Q: The target is AriR, a two-component-system connector protein from Pantoea, or possibly one domain of it. Its sequence is: MQQILNSDGSELIYALENIDDIYEEEKRIFFTAIRTLLTGTGSVTSREVLFYLIGEMEATTDVVRLDVLRTCLEILMGLKNPAQAV

The binder is a nanobody that starts as: EVQVVESGGGLVQPGGSLRLSCAASGFTIRNPIAAVGWYRQAPGNQHERVAIIYSGGGTFYPDSVKGRFTISRDNAKNTGYLQMNSLKSEDTAVYYCAAARRGEPTKGYWGQGTQVTVSS

In silico complex, binder last:
Amino acid sequence: MQQILNSDGSELIYALENIDDIYEEEKRIFFTAIRTLLTGTGSVTSREVLFYLIGEMEATTDVVRLDVLRTCLEILMGLKNPAQAV
Amino acid sequence: EVQVVESGGGLVQPGGSLRLSCAASGFTIRNPIAAVGWYRQAPGNQHERVAIIYSGGGTFYPDSVKGRFTISRDNAKNTGYLQMNSLKSEDTAVYYCAAARRGEPTKGYWGQGTQVTVSS
Repeated sequence: MQQILNSDGSELIYALENIDDIYEEEKRIFFTAIRTLLTGTGSVTSREVLFYLIGEMEATTDVVRLDVLRTCLEILMGLKNPAQAV
Repeated sequence: EVQVVESGGGLVQPGGSLRLSCAASGFTIRNPIAAVGWYRQAPGNQHERVAIIYSGGGTFYPDSVKGRFTISRDNAKNTGYLQMNSLKSEDTAVYYCAAARRGEPTKGYWGQGTQVTVSS
């Protein structure tokens, strides 16, 4: 794993570490995505994570995994708009 | 305010069974329960998820309880259940219910915990 992250990737990782533990499956998917992107391209952005999640949704017919992936999308969008959380 | 409350803990012999309940309140039609999970914590350890059920019915269990614990939910009552069979001494812990609310994708709501003790 590379030791250096860009600011978008660093902010995302920090935010993900602070979401509630009930989202354990979602966190696993996010950190798998981050590891995959760091190993592959050497960088992580929120846009790259979004494309990773869409690819995972297209690759599965497992309805439980799809529900978790949709929650991942909601989490990602909510982190981009934290002032809208009530 | 959203609250979750556990019940059903107690003392049981090895090989025995318990059924835990998680009563959830404060969820609305607009922001219903998205998931119910059960976690446990023994002294000196971090909490461990032992079951989660999503609104669509999907479940996850770790290997340590798979085949012995069953999570279910009654959506009409906003209640989750954990049926715990073939209990072992290593299942001794405080068990916590947690709930996720639709529309709040980073928040969880946790109960106060209920003690389960498996001892002869």

Where do they meet?

A: On an acidic loop and neighboring helices of AriR. Numbering each chain sequentially, the nanobody's CDR3 covers the target's loop around Asp20, Ile22 and Tyr23, and reaches its helical Glu74 and Ile75. CDR2 lies against the target's Val64 and Val68, while framework Arg49 forms salt bridges with its Glu24 and Glu25. Structures and binding changes alike are computed predictions for each variant, not measurements.

Q: Each step mutates the parent sequence, meaning the best nanobody so far. What comes of tyrosine 54 to leucine, in CDR2?

A: It ranks far lower. Tyr54 rests against the target's Val68, and with leucine no reliable binding arrangement emerges. In this sequence, the smaller side chain may leave CDR2 poorly supported.

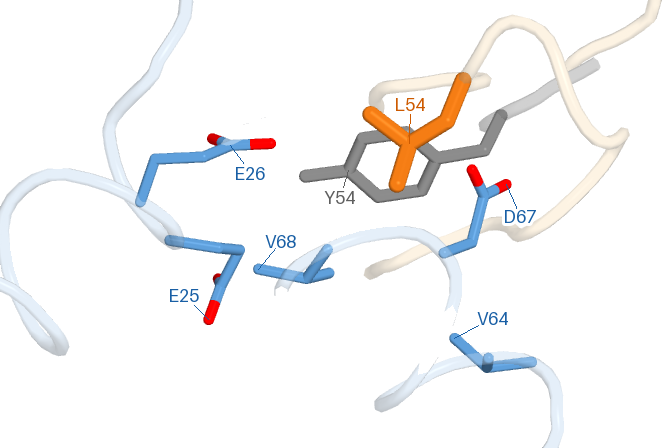
Tyrosine 54 to leucine, with the old side chain gray, the new one orange, and target residues, including Val64 and Val68, blue. Throughout, dashed lines are the polar contacts of just the one model drawn; the text goes by what most predictions agree on, which may be fewer bonds.

Q: What about serine 55 to tyrosine with glycine 58 to tyrosine?

A: The pair is predicted to bind much more weakly. The original CDR2 residues only graze the target's Asp67 and Val64, respectively. The variant cannot be placed with confidence, perhaps because the rings crowd the loop.

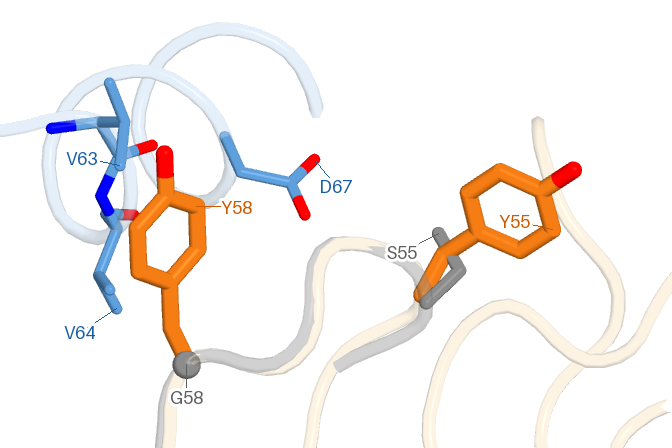
Serine 55 and glycine 58 to tyrosine, overlaid on the parent's pose near target Val64 and Asp67.

Q: And tyrosine 54 to valine with glycine 56 to tyrosine?

A: That ranks lower. It removes the ring lying on the target's Val68 and adds one where Gly56 skims its Asp67. The resulting structure is too uncertain to show which mutation matters.

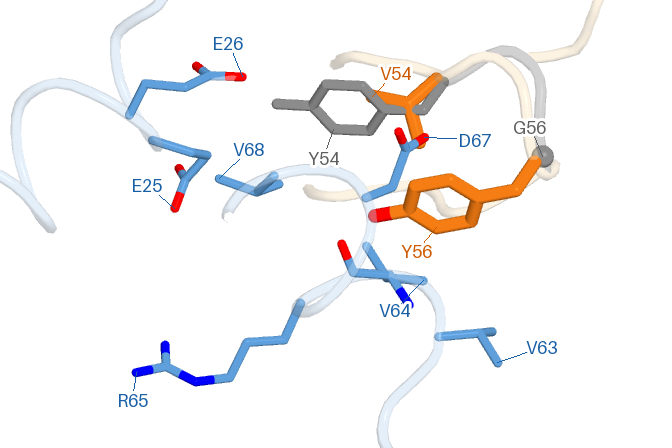
Tyrosine 54 to valine and glycine 56 to tyrosine, overlaid on the parent's pose near target Asp67 and Val68.

Q: In CDR3, what does glycine 108 to arginine do?

A: It is expected to reduce affinity. Glycine's backbone hydrogen-bonds to the target's Asp20, whereas arginine forms a salt bridge with it and touches target Ile22. The nanobody shifts, gaining some contacts but losing those between framework His47 and target Asp21. The charge suits this acidic loop, but the bulk may not.

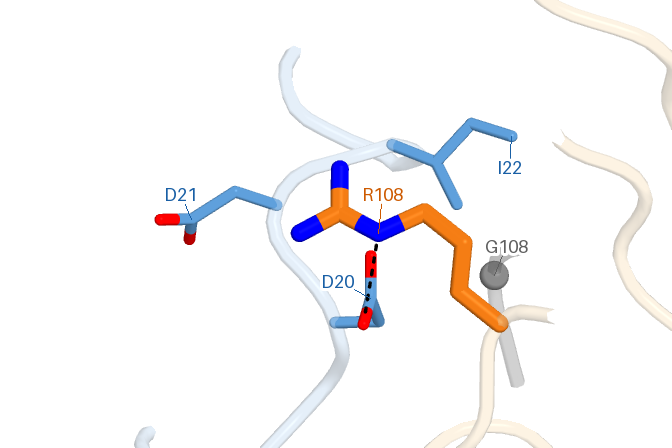
Glycine 108 to arginine beside target Asp20, Asp21 and Ile22.

Q: How does tyrosine 54 to phenylalanine fare alongside serine 55 to alanine?

A: It ranks far lower. Each mutation removes a hydroxyl, one from the ring on the target's Val68, the other near its Asp67. No trustworthy complex emerges, so contacts cannot explain why such small changes cost so much.

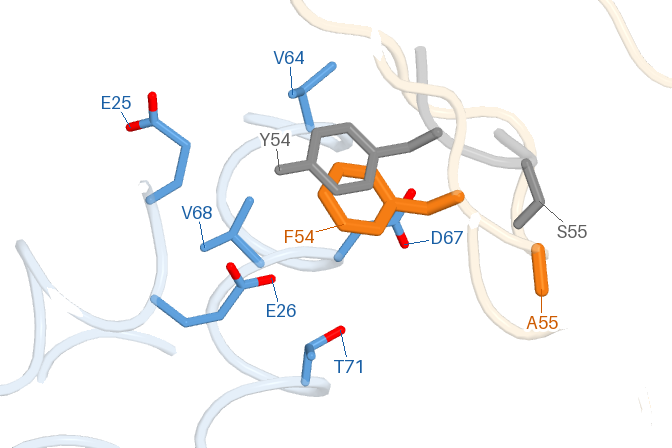
Tyrosine 54 to phenylalanine and serine 55 to alanine, near target Asp67 and Val68.

Q: Further along CDR2, what happens with phenylalanine 60 to histidine?

A: The variant is predicted to bind more weakly. Phe60 lies against the target's Glu25 and Val64, while histidine leaves Val64 and hardly reaches Glu25. Framework His47 also loses its packing against target Asp21. A smaller, more polar ring probably covers this patch less well.

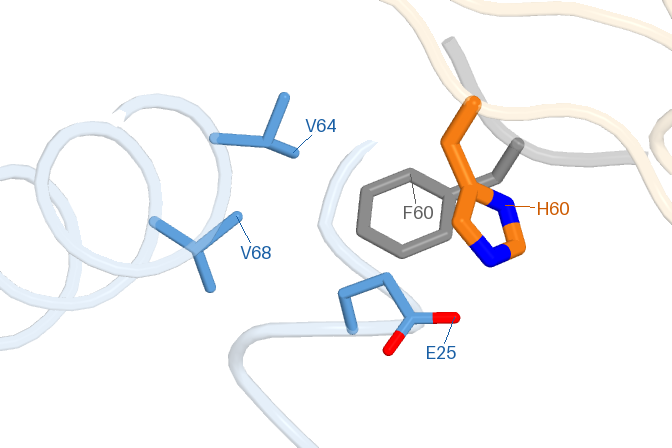
Phenylalanine 60 to histidine beside target Glu25, Val64 and Val68.

Q: What about serine 55 to aspartate with glycine 56 to leucine?

A: This variant is predicted to bind more tightly and becomes the parent sequence. Both positions previously just brush the target's Asp67, and Leu56 now packs against it. The added packing may outweigh the repulsion from placing Asp55 near that same acid, though the step does not separate the mutations.

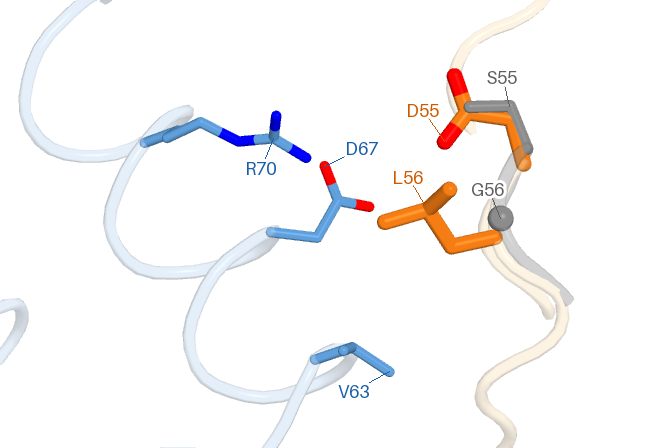
Serine 55 to aspartate and glycine 56 to leucine, near target Asp67 and Arg70.

Q: Back in CDR3, what comes of arginine 102 to alanine with glutamate 104 to aspartate?

A: Together they are expected to reduce affinity sharply. In the parent, Arg102 forms a salt bridge with the target's Asp67, and the backbone of Glu104 hydrogen-bonds to its Tyr23. The variant has no dependable placement. Losing a positive charge against this acidic surface is a plausible cause, but the shorter side chain at 104 could also disturb the loop.

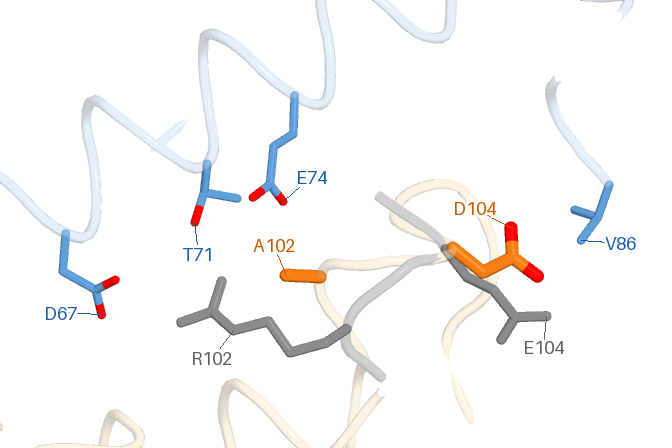
Arginine 102 to alanine and glutamate 104 to aspartate, overlaid on the parent's pose near target Asp67, Thr71 and Glu74.

Q: With Asp55 and Leu56 in place, how does tyrosine 54 to leucine fare?

A: It again ranks far lower. The ring that meets the target's Val68 is gone, and the modelled complex becomes uncertain. The two new neighbors evidently do not make up for the change.

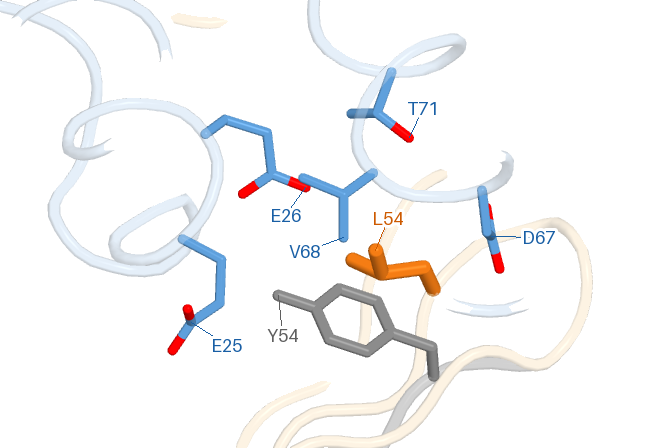
Tyrosine 54 to leucine near target Asp67, Val68 and Thr71.

Q: And phenylalanine 60 to isoleucine?

A: That ranks higher, so Ile60 joins the parent sequence. Isoleucine keeps the contacts with the target's Glu25 and Val64. Elsewhere, the backbones of the nanobody's Asp55 and Gly103 gain hydrogen bonds to target Asp67 and Glu74, respectively. Taken with the histidine result, this suggests that position 60 needs a hydrophobic side chain but not a ring, and that a more compact one may let the loops settle closer.

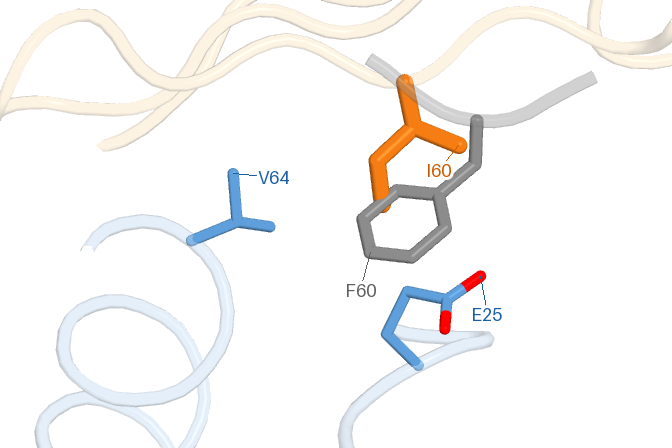
Phenylalanine 60 to isoleucine beside target Glu25 and Val64.

Q: What happens with tyrosine 54 to isoleucine plus lysine 107 to isoleucine?

A: The nanobody is predicted to bind far more weakly. In this parent, Tyr54 touches the target's Val64, Asp67 and Val68, while the backbone of Lys107, in CDR3, hydrogen-bonds to its Tyr23. The variant gives up both a broad ring and a positive charge, and without a reliable structure neither loss can be singled out.

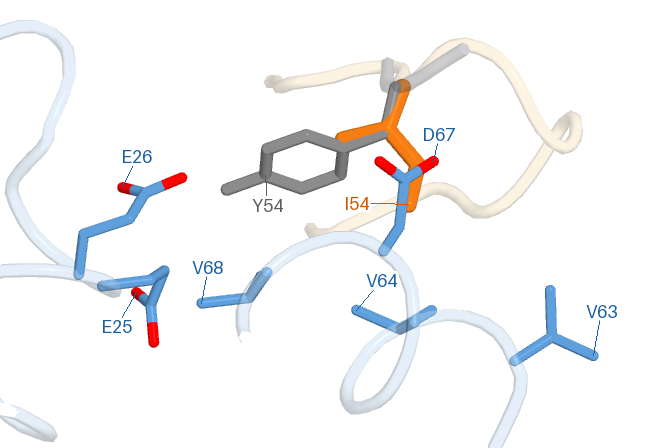
Tyrosine 54 to isoleucine, overlaid on the parent's pose near target Val64, Asp67 and Val68.

Q: How about arginine 102 to alanine with proline 105 to methionine?

A: The pair ranks lower. Arg102 now has salt bridges to the target's Asp67 and Glu74 and a hydrogen bond to its Thr71, although it also sits near the like-charged target Arg70. Alanine makes no lasting contact. Methionine keeps proline's contacts with target Glu74 and Ile75 and adds Thr71, but the salt bridge between framework Arg49 and target Glu24 is among the losses elsewhere. The extra packing seems not to repay the missing polar interactions.

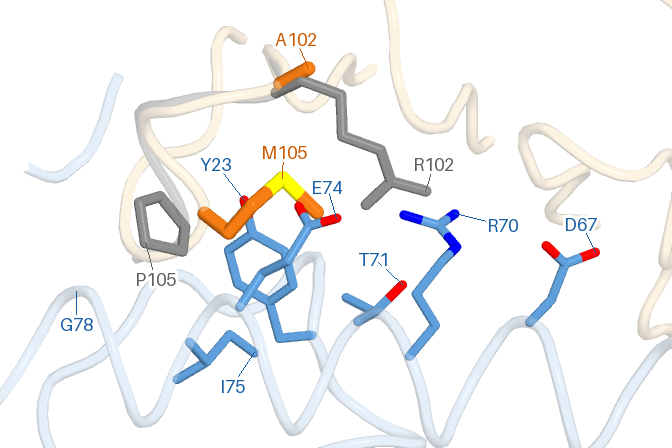
Arginine 102 to alanine and proline 105 to methionine, near target Asp67, Thr71, Glu74 and Ile75.

Q: What comes of tyrosine 54 to leucine with glycine 108 to serine?

A: This combination is expected to enhance affinity, and both mutations enter the parent sequence. Ser108 keeps the backbone hydrogen bond to the target's Asp20, adds one from its hydroxyl, and rests against target Ile22. Leu54 retains tyrosine's contact with target Asp67 but not with Val64 or Val68. Nearby, Leu56 reaches target Arg70 and the Gly57 backbone bonds to Asp67, which loses its salt bridge to the nanobody's Arg102.

Since leucine alone ranks far lower in earlier parents, its effect appears to depend on context. Serine may anchor CDR3 well enough for CDR2 to settle differently. However, Ile60 is also new since those steps, so the credit cannot go to serine alone.

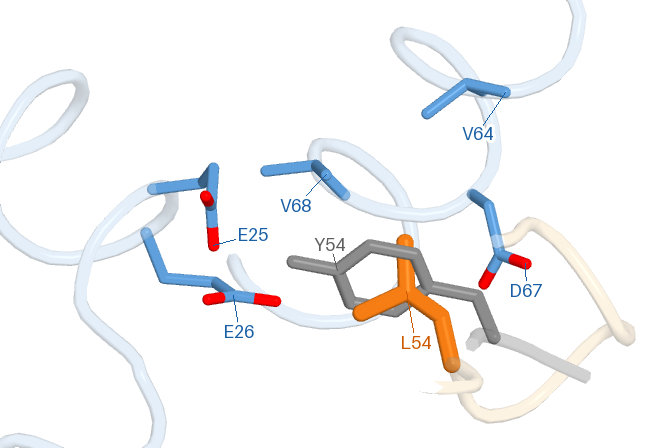
Tyrosine 54 to leucine beside target Val64, Asp67 and Val68.

Q: What does proline 105 to valine do?

A: It ranks about the same, and the parent keeps proline. Either residue makes a backbone-to-backbone hydrogen bond with the target's Asp20 and lies against its Ile75. A small hydrophobic side chain seems sufficient here, without proline's rigid ring.

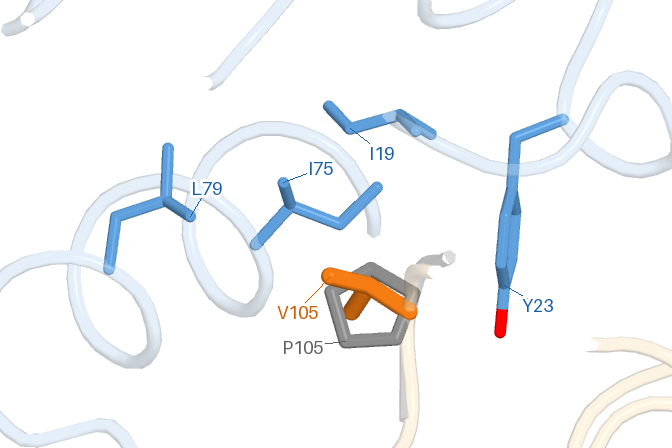
Proline 105 to valine near target Ile19, Tyr23 and Ile75.

Q: And glycine 37 to arginine, in CDR1, with leucine 54 to glutamate?

A: Predicted binding is much weaker. Gly37 only skims the target's Ile22, and Leu54 sits against its Asp67. No convincing complex forms with the two charged replacements. Arginine may lack room beside Ile22, and glutamate may be repelled by Asp67, but either or both could be responsible.

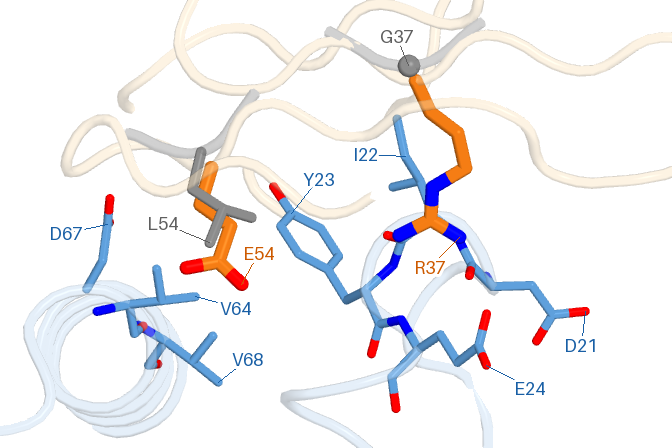
Glycine 37 to arginine and leucine 54 to glutamate, overlaid on the parent's pose near target Ile22 and Asp67.

Q: How does serine 108 to alanine compare?

A: It is expected to reduce affinity. Alanine still touches the target's Asp20 and Ile22, but the hydrogen bonds to Asp20 disappear. CDR3 gains some other contacts while losing the bond from Pro105 to target Asp20 and the salt bridge from Arg102 to target Glu74. Because only a hydroxyl is removed, this step supports the idea that it helps hold the loop in place.

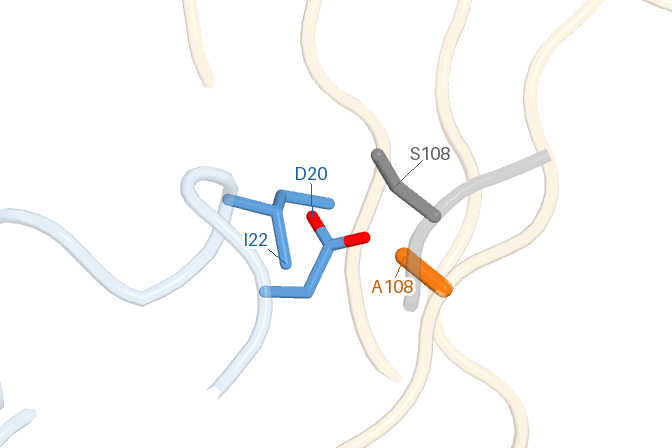
Serine 108 to alanine beside target Asp20 and Ile22.

Q: What about threonine 59 to asparagine, in CDR2?

A: Predicted binding is essentially unchanged, so threonine stays. Both residues merely graze the target's Val64, which probably explains why exchanging one small polar side chain for another matters little.

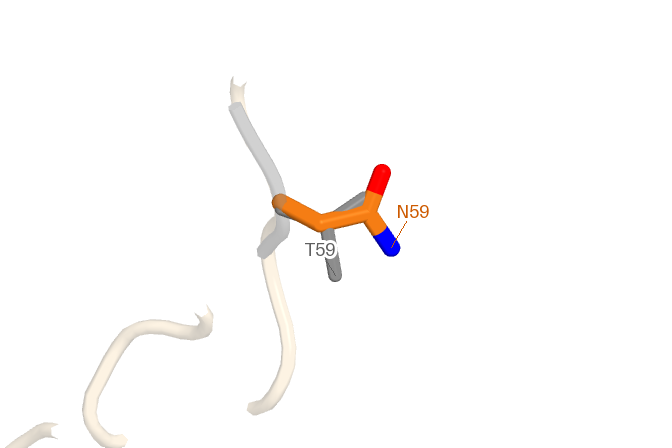
Threonine 59 to asparagine, with no target residue near enough to be drawn.

Q: And leucine 56 to asparagine with threonine 59 to arginine?

A: That ranks far lower. Leu56 lies against the target's Asp67 and Arg70 and bonds to Asp67 through its backbone, whereas Thr59 scarcely meets target Val64. The variant cannot be positioned reliably. Losing leucine's packing is a reasonable explanation, though a long, charged side chain at 59 may contribute.

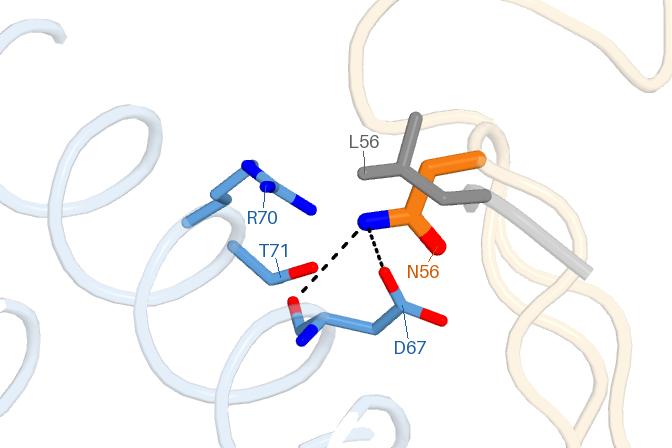
Leucine 56 to asparagine near target Asp67, Arg70 and Thr71.

Q: Which nanobody ranks highest overall?

A: The one carrying tyrosine 54 to leucine, serine 55 to aspartate, glycine 56 to leucine, phenylalanine 60 to isoleucine and glycine 108 to serine. It ranks far higher than the start, and its interface is predicted with confidence. Its sequence is: EVQVVESGGGLVQPGGSLRLSCAASGFTIRNPIAAVGWYRQAPGNQHERVAIILDLGGTIYPDSVKGRFTISRDNAKNTGYLQMNSLKSEDTAVYYCAAARRGEPTKSYWGQGTQVTVSS

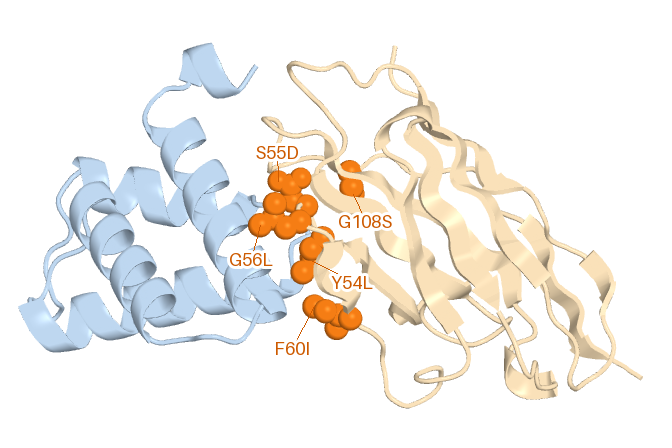
The whole final complex, with the target pale blue, the nanobody pale orange, and side chains that differ from the start as orange spheres.

Q: So what does AriR want from a binder?

A: The predictions favor a CDR2 that surrounds the target's Asp67 with backbone hydrogen bonds from positions 55 to 58. Leu56 adds packing, Asp55 pairs with target Arg70, and a hydrophobic residue at 60, preferably isoleucine, covers target Glu25 and Val64. Position 54 is sensitive: leucine is favored only in the sequence that also has Ile60 and Ser108, and every other variant replacing the tyrosine ranks lower.

In CDR3, they favor a small hydrogen-bonding residue at 108 for the target's Asp20, with Ala100 against its Ile22 and Tyr23, and proline or valine at 105 against its Ile75. The nanobody's Arg49 and Arg102 supply positive charge for the target's Glu24, Glu25 and Glu74.

They disfavor histidine at 60 and either arginine or alanine at 108. Variants that add tyrosines at 55, 56 or 58, put charges at 37 and 54, make position 56 polar or remove Arg102 also rank lower, although those warnings come from paired mutations.